# An antibody Fv against a helical face of an IS110 family transposase

A lysine met by acidic side chains from both antibody chains distinguished this largely helical site on a bacterial IS110 family transposase. All structures and changes in binding described here were predicted by computation, and none was measured.

Target: MIENLKTIPGVSSKTIAAVISECGDLSRFKTPIKFIGYLGLFPTENSSGNSKSTGHLSKRGSSLAKHALYMASVSCLLHNKELKQYYDTKKSQGKSKQEGIIAVARKLATIIYSIFRYNTPYDPSRVFSKS

Starting Fv: VH: EVQLVQSGAEVKKPGASVKVSCKASGYTIADYMMYWVRQAPGQGLEWIGEISGNFRYTNFNEKFKSRATLTVDTSTSTAYLELSSLRSEDTAVYYCARFGYDYYWGQGTLVTVSS VL: DIQMTQSPSSLSASVGDRVTITCKASQNIGSYLAWFQQKPGKAPKGLIRSAKYLESGVPSRFSGSGSGTDFTLTISSLQPEDFATYYCQQDTISYVTFGQGTKVEIK

In silico complex, binder last:
């Protein structure tokens, strides 16, 4: 399980330890969306920002795991070809740098959840299917 | 309306430190990356670093990494740049900025370093 | 580090002229380029994000193009308020770099 998470290019043992220590057994979440919501990686609508402030994140969730995933997402933009391409797509849609990194963090959380739950190594063909 | 309002001009001696504040209104400061940029007289723009409060993330131009500290105080909606060990070549206008769909810049803070 | 080189460093133009400013990156930056306008004594103002998207309130005479290493800012018909210094800026994640600036002056 931990060995399978290490197969994600750009993800360190420190990131894995932070996520597991803060979140426990990830299979307790019924879906990756519930895991991402627990982490506080979804924006909240109608927070006190102006109309262009769609990037607000929930205050709930672990600050240690959020930090670890953000740092891992930055690392993945340097060391993970598939996640870099995902980020490039977000930027081409006009997303800011931070919005792009948060999108990568959500995608990375989905990957971590799937690897943990199904005990399989990282497989980019499963995650980044063509459409 | 998003606004970034910076502290007033500073005059410092070499070796001192300066702390520039940037008060954000119209949005939640920790939800967006805050950039710090400076401009020496007659010169171009130079990136100092960036900070995200929600993610406890900072990234610096290596030139400033040993002397610059970036913080965000969410209770006062204020970002801070602290630059230590000032030299005369640190004389510049210092800007905070939020980049994204829209670009917002503070009005700038002149820091003058002279003996 | 990624170096950003603007051409020309300065130019003189008349109201109504078409003005073209180029920005060249030392390596591929995709579309991670912004353009800023700065008037003397003022903070910079965002014009274009992600190489081609105009910021809110920016007149349609401004346009941006390019990807990879070569980028262009075009002002189709120069107006009196457009005399300023223009900067390109890249932000590919690990480092932010500005071009040296292009001063657009009245002829």
């Amino acid at each position: 399980m931990i060995e399978n998470l290490k197969t994600i290019p750009g993800v360190s043992s420190k990131t894995i330890a932070a996520v597991i220590s803060e979140c426990g057994d990830l299979s307790r979440f019924k879906t990756p969306i519930k895991f991402i919501g627990y982490l506080g990686l979804f924006p909240t609508e109608n927070s006190s920002g102006n109309s262009k402030s769609t990037g607000h994140l929930s205050k709930r969730g672990s600050s240690l795991a959020k930090h670890a995933l953000y740092m891992a997402s930055v690392s993945c933009l340097l060391h993970n070809k598939e996640l870099k391409q995902y980020y490039d797509t977000k930027k081409s849609q006009g997303k800011s740098k931070q919005e792009g990194i948060i999108a990568v963090a959500r995608k990375l959380a989905t990957i971590i959840y799937s690897i943990f739950r199904y005990n399989t190594p990282y497989d980019p063909s499963r995650v980044f299917s063509k459409s | 309306e998003v606004q970034l309002v910076q502290s007033g001009a500073e005059v410092k001696k070499p070796g001192a430190s300066v702390k520039v504040s940037c008060k954000a209104s119209g949005y939640t400061i920790a939800d967006y990356m805050m950039y710090w940029v400076r401009q020496a007289p007659g010169q171009g723009l130079e990136w100092i670093g960036e900070i995200s409060g929600n993610f406890r993330y900072t990234n610096f131009n290596e030139k400033f990494k040993s002397r610059a500290t970036l913080t965000v105080d969410t209770s006062t909606s204020t970002a801070y740049l602290e630059l230590s060990s000032l030299r005369s070549e640190d004389t510049a206008v210092y800007y905070c900025a939020r980049f994204g769909y829209d670009y917002y810049w503070g009005q700038g803070t002149l820091v003058t370093v002279s003996s | 580090d990624i170096q950003m080189t603007q051409s020309p460093s300065s130019l003189s133009a008349s109201v109504g002229d078409r003005v073209t400013i180029t920005c060249k990156a030392s390596q591929n930056i995709g579309s991670y380029l912004a353009w800023f306008q700065q008037k003397p004594g003022k903070a910079p103002k965002g014009l274009i994000r992600s190489a081609k998207y105009l910021e809110s309130g920016v007149p349609s005479r401004f346009s941006g193009s390019g990807s990879g290493t070569d980028f262009t800012l075009t002002i189709s018909s120069l107006q009196p308020e457009d005399f300023a210094t223009y900067y390109c800026q890249q932000d590919t994640i690990s480092y932010v770099t500005f071009g040296q600036g292009t001063k657009v002056e009245i002829k």

Numbering runs sequentially along each chain. Antibody residues are marked heavy or light, and unmarked residues belong to the target. The parent is the best design available at each step.

Initially, that lysine, Lys97, formed salt bridges with heavy Glu50 and light Asp91. Heavy CDR-H2 lay against the helix bearing His67 and Tyr70, while light CDR-L1 met Tyr87, Asp88 and Lys91.

## The heavy-chain face

Step 1, heavy Tyr35→Ile/heavy Arg56→Pro/light Arg49→Gly, ranked worse than the starting design. Heavy Arg56 had made a backbone hydrogen bond with His67, whereas the other two residues only grazed the target. Proline could have distorted CDR-H2, but the variant had no reliable pose to confirm this.

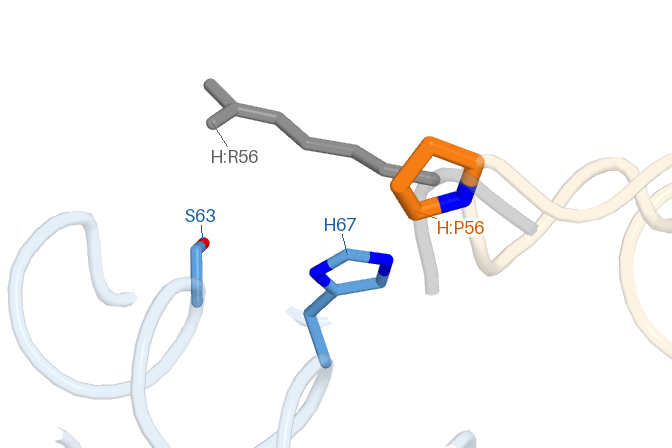
Heavy Arg56→Pro near Ser63 and His67, with the old side chain gray, the new one orange and target residues blue. Only one of the repeated predictions is pictured each time, with dashes for its possible hydrogen bonds; the discussion ignores those that don't recur across predictions.

In step 2, heavy Ser52→His/heavy Tyr57→Leu/heavy Tyr101→Leu gave a poorer predicted binder. The serine had hydrogen-bonded to Gln98, heavy Tyr57 had covered Tyr70, Met71 and Val74, and heavy Tyr101 had rested on Gly94, Lys95 and Glu99. The variant could not be placed confidently, and no single replacement could be blamed.

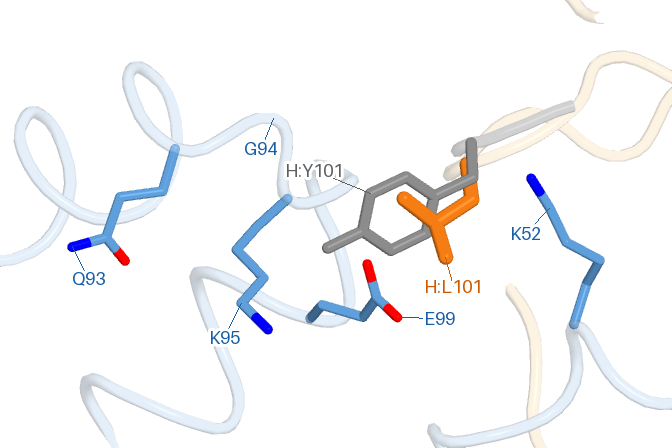
Heavy Tyr101→Leu, overlaid on the parent's pose, near Gly94, Lys95 and Glu99.

Heavy Tyr32→Glu/heavy Arg98→Ile/light Arg49→Tyr, step 3, scored level with the parent and was not retained. None of these positions had more than a marginal contact before or after. A backbone hydrogen bond between heavy Met33 and Gln98 disappeared without evident cost.

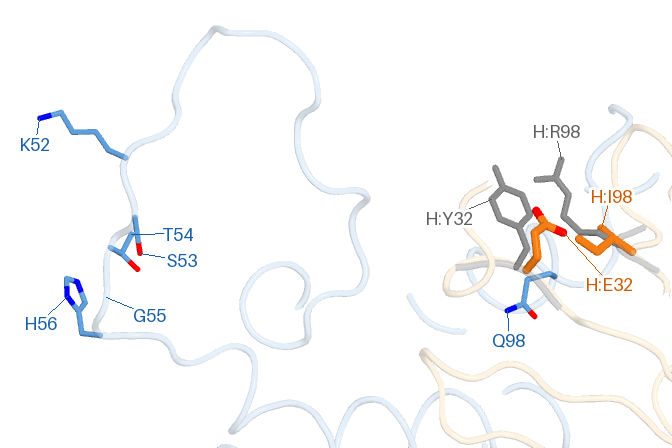
Heavy Tyr32→Glu/heavy Arg98→Ile with Gln98 and the stretch from Lys52 to His56.

Step 4 made the single replacement heavy Tyr57→Met, and predicted affinity was lower. No dependable pose emerged, but a flexible methionine probably covered Tyr70, Met71 and Val74 less well than a broad, rigid ring. The starting design remained the parent.

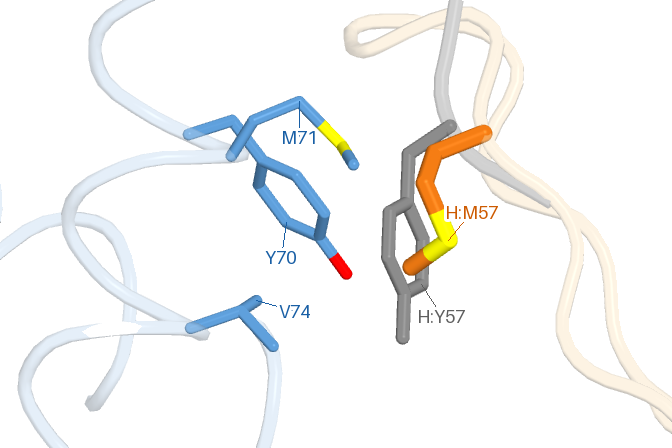
Heavy Tyr57→Met beside Tyr70, Met71 and Val74.

## The light-chain loops

Light Tyr32→His, step 5, ranked better and became the parent. The smaller CDR-L1 ring kept the hydrogen bond to Asp88 and the contacts with Tyr87 and Lys91, and also packed against Asp88. Light Ser50 gained a hydrogen bond to the Lys91 backbone, and light Tyr53 reached Gln93 and Gly94, although the heavy chain lost contacts with His67, Gly94 and Gln98. Histidine may have let this particular light chain settle closer.

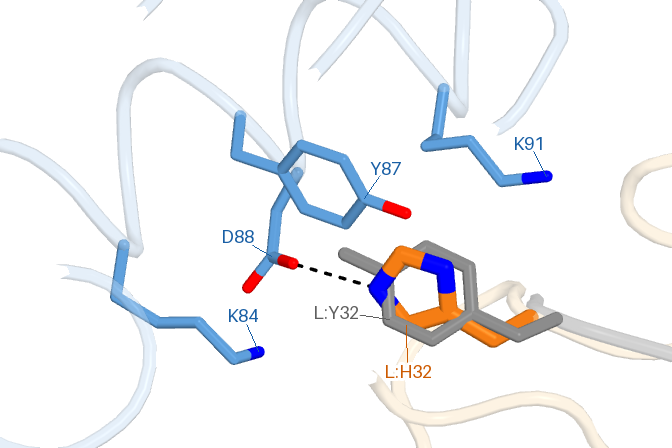
Light Tyr32→His among Lys84, Tyr87, Asp88 and Lys91.

With light Gly30→Tyr/light Tyr53→Phe/light Ser94→Arg in step 6, predicted affinity was higher, and all three were carried forward. Light Tyr30 lay against Asp88, where glycine had made no lasting contact, and light Arg94 packed against Leu78, which serine had only brushed. Light Phe53 traded a hydrogen bond to the Ser92 backbone for packing there, while staying on Gln93 and Gly94. Broader coverage plausibly explained the joint gain.

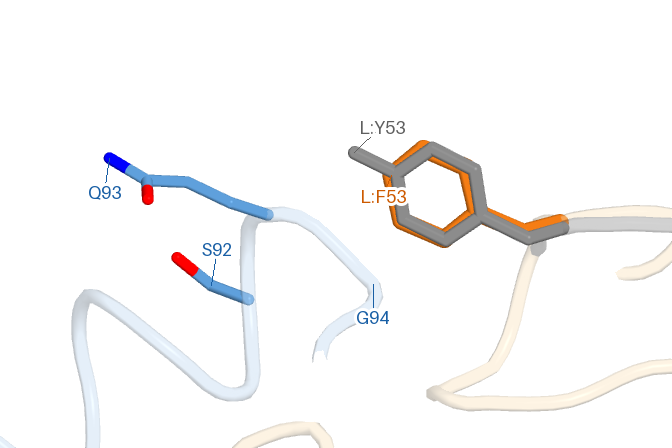
Light Tyr53→Phe near Ser92, Gln93 and Gly94, with the old binder overlaid on the new pose.

Step 7, heavy Tyr35→Phe/light Asp91→Asn/light Ile93→Ser, scored far below the parent. Asparagine removed a charge paired with Lys97, and serine removed hydrophobic bulk that had met Leu77, Tyr87, Lys97 and Ile101. Heavy Tyr35 had only skimmed Lys97. The CDR-L3 replacements therefore seemed the likelier causes, though no trustworthy pose was obtained.

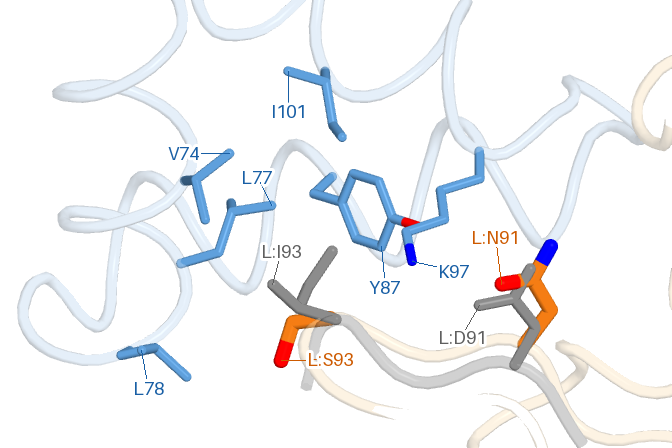
Light Ile93→Ser/light Asp91→Asn, overlaid on the parent's pose, near Leu77, Tyr87, Lys97 and Ile101.

## CDR-H3 and the adjoining light-chain surface

Heavy Asn54→Arg/heavy Gly100→Tyr/heavy Tyr101→Ser produced a better predicted binder in step 8 and was adopted. The CDR-H3 ring effectively moved one position: heavy Tyr100 lay on Gln98 and Glu99, while heavy Ser101 gave up the former tyrosine's hydrogen bond to Lys95 and its packing against Glu99. Heavy Arg54 reached Leu57 from a previously unengaged position, despite approaching the like charge of Lys66. Heavy Met33 also regained its backbone bond with Gln98. The individual contributions were not separable.

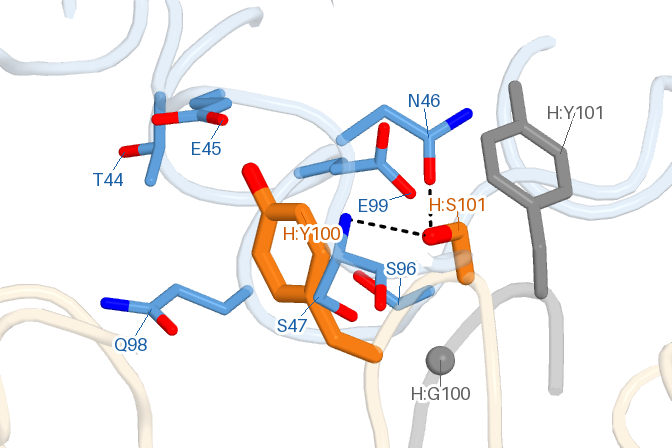
Heavy Tyr101→Ser/heavy Gly100→Tyr near Asn46, Ser96, Gln98 and Glu99.

Step 9, light His32→Tyr/light Ala51→Val/light Ile93→Val, scored above the parent and replaced it. The restored tyrosine hydrogen-bonded to Lys84 as well as Asp88, and light Tyr30 also met Lys84. Light Val93 kept Val74 and Leu77 but exchanged Leu78 and Ile101 for Tyr87 and Lys97, while light Val51 made no stable contact. Given step 5, either the preferred ring at light position 32 depended on its neighbours or the accompanying replacements supplied the gain.

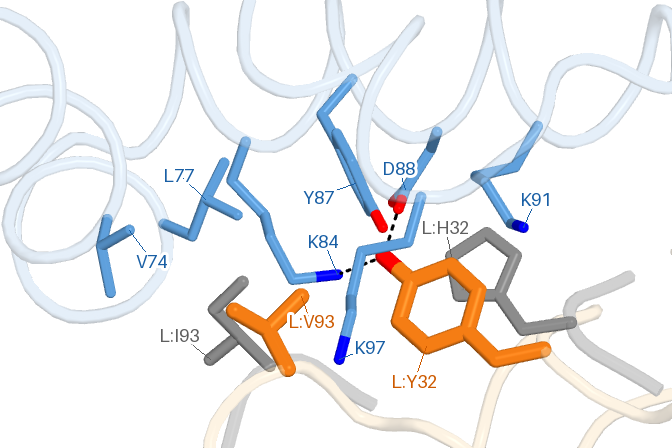
Light Ile93→Val/light His32→Tyr with Val74, Leu77, Lys84, Tyr87, Asp88 and Lys97.

In step 10, heavy Tyr100→Gly/heavy Tyr103→Asp/light Thr92→Ser ranked worse. Glycine gave up the packing against Gln98 and Glu99, and the other two positions had no steady contact in either form. Farther away, heavy Arg54 lost hydrogen bonds it had by then formed to the Gly40 and Phe42 backbones, and heavy Arg56 lost its bond with His67. Part of the penalty may thus have been indirect.

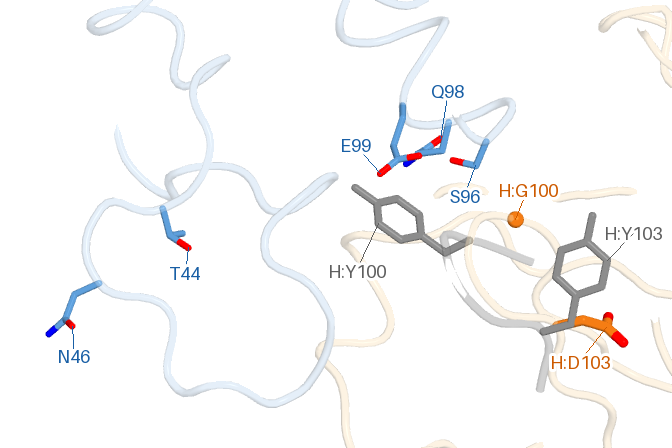
Heavy Tyr100→Gly/heavy Tyr103→Asp near Ser96, Gln98 and Glu99.

## Around Lys97 and His67

Predicted affinity after step 11, heavy Asp31→Gly/heavy Glu50→Trp/heavy Phe55→Tyr, was far lower. Tryptophan put neutral bulk in place of a salt-bridge partner of Lys97. The added hydroxyl might also have crowded the site where heavy Phe55 met Lys66, Tyr70 and Ile102, and glycine might have loosened the backbone bond with Gln98. Without a credible pose, these remained inferences.

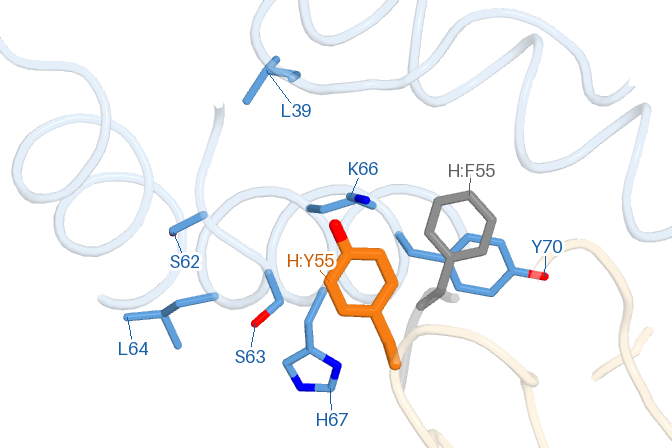
Heavy Phe55→Tyr, overlaid on the parent's pose, near Ser63, Lys66, His67 and Tyr70.

Step 12, heavy Tyr35→Asn/heavy Arg56→Phe/light Asp91→Glu, yielded a poorer predicted binder. Heavy Asn35 lost the hydrogen bond and packing that tyrosine made with Lys97 in this parent. Light Glu91 still touched that lysine but formed no salt bridge, suggesting that side-chain length mattered as well as charge. Heavy Phe56 preserved the His67 contacts but not the hydrogen bond to Ser63.

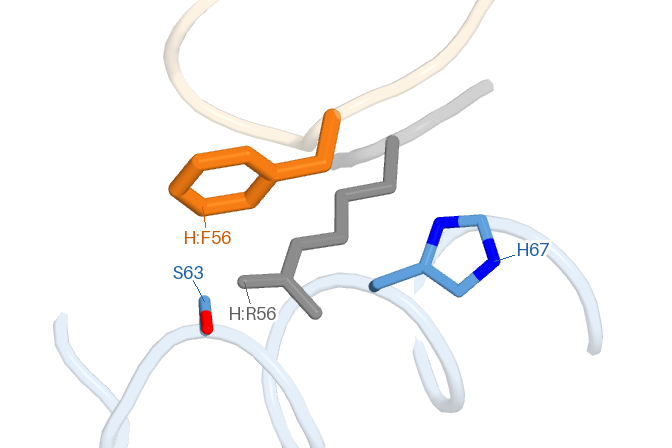
Heavy Arg56→Phe beside Ser63 and His67.

Heavy Tyr32→Phe/heavy Glu50→Ser/light Tyr32→Ile, step 13, ranked far worse. The replacements removed a hydroxyl from the residue bonded to Asn46, a carboxylate paired with Lys97, and the ring spanning Lys84, Tyr87, Asp88 and Lys91. The complex could not be modelled with confidence. As in step 11, loss of heavy Glu50 was a plausible but unisolated cause.

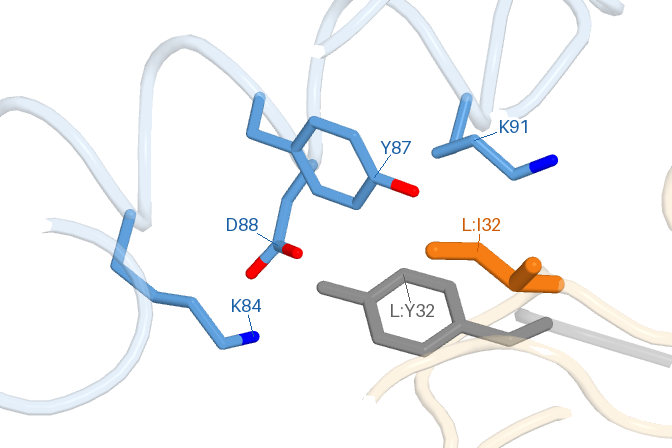
Light Tyr32→Ile, overlaid on the parent's pose, among Lys84, Tyr87, Asp88 and Lys91.

## The Gly94 turn and nearby helices

In step 14, heavy Arg98→Thr/heavy Tyr100→Gln/light Phe53→Ser scored far below the parent. Light Ser53 no longer reached Ser92, Gln93 or Gly94, and heavy Gln100 made only glancing contacts in place of the packing against Gln98 and Glu99. Heavy position 98 stayed unengaged. The pose shifted, perhaps because both rings were removed together.

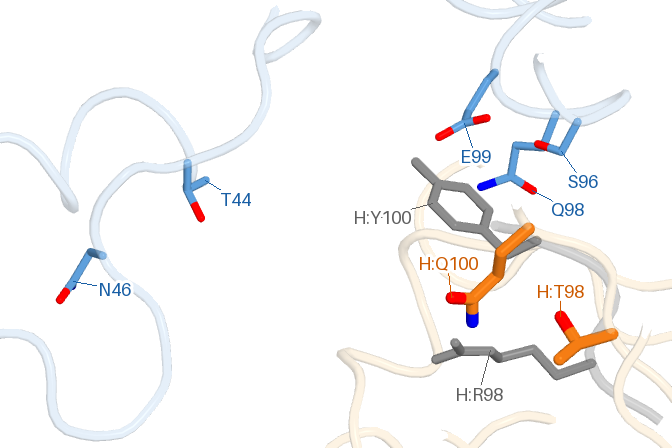
Heavy Tyr100→Gln/heavy Arg98→Thr near Ser96, Gln98 and Glu99.

Step 15, heavy Ser52→Arg/heavy Tyr57→Trp/light Ser50→Arg, gave a far poorer predicted binder. Heavy Ser52 had sat beside Gln98, heavy Tyr57 on Tyr70 and Met71, and light Ser50 had bonded to the Lys91 backbone. No reliable pose was found, but extra bulk and positive charge probably suited this lysine-rich surface badly.

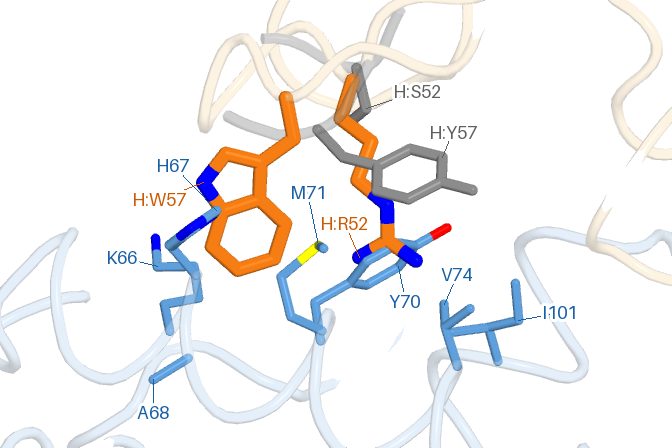
Heavy Tyr57→Trp/heavy Ser52→Arg, overlaid on the parent's pose, near His67, Tyr70, Met71 and Val74.

With heavy Phe99→Leu/heavy Tyr100→Gly/light Tyr95→Ser in step 16, predicted affinity was about unchanged, and the parent was kept. Glycine again lost Gln98 and Glu99, but heavy Leu99 packed against Lys97, where phenylalanine had merely brushed Ser96, and heavy Tyr57 regained Val74. Light position 95 had no steady contact in either form. The new packing may have offset the missing ring, or that ring may have contributed little.

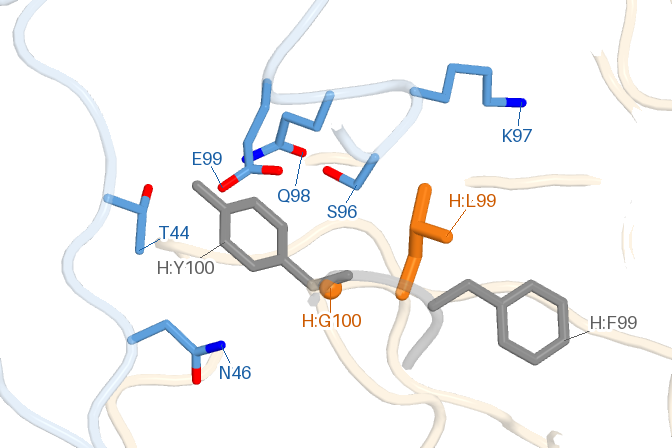
Heavy Tyr100→Gly/heavy Phe99→Leu near Ser96, Lys97, Gln98 and Glu99.

## The interface as a whole

The best design came from step 9 and ranked far better than the start, with a moderately confident predicted interface. Its net replacements were heavy Asn54→Arg/Gly100→Tyr/Tyr101→Ser and light Gly30→Tyr/Ala51→Val/Tyr53→Phe/Ile93→Val/Ser94→Arg.

Final Fv: VH: EVQLVQSGAEVKKPGASVKVSCKASGYTIADYMMYWVRQAPGQGLEWIGEISGRFRYTNFNEKFKSRATLTVDTSTSTAYLELSSLRSEDTAVYYCARFYSDYYWGQGTLVTVSS VL: DIQMTQSPSSLSASVGDRVTITCKASQNIYSYLAWFQQKPGKAPKGLIRSVKFLESGVPSRFSGSGSGTDFTLTISSLQPEDFATYYCQQDTVRYVTFGQGTKVEIK

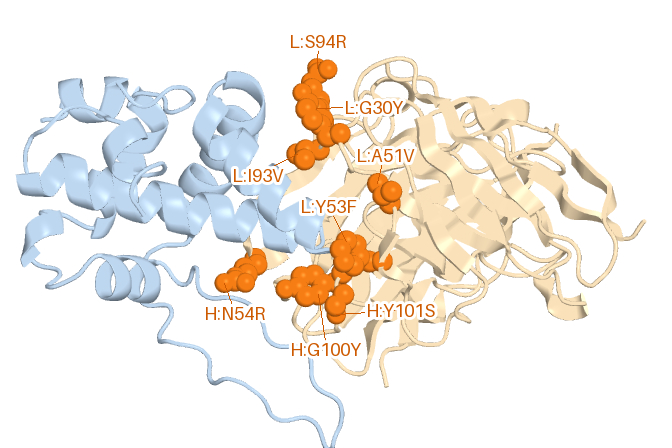
The final complex, with the target pale blue, the binder pale orange and side chains that differ from the start as orange spheres.

Although most positions were tested only in combination, the predictions favored surrounding Lys97 with heavy Glu50, light Asp91 and heavy Tyr35. They favored heavy Phe55 and heavy Tyr57 on the Tyr70 helix, with heavy Arg56 beside Ser63 and His67. On the light chain, they favored a hydrogen-bonding ring (histidine or tyrosine) at position 32 facing Asp88, aromatic residues at 30 and 53, and a branched hydrophobic residue at 93 near Leu77. CDR-H3 appeared more adaptable, tolerating different ways of packing along Lys97 to Glu99.

The predictions disfavored methionine at heavy position 57, along with combinations that neutralized or lengthened the acidic partners of Lys97, reduced light position 53 or 93 to serine, or put arginine in place of heavy Ser52 and light Ser50.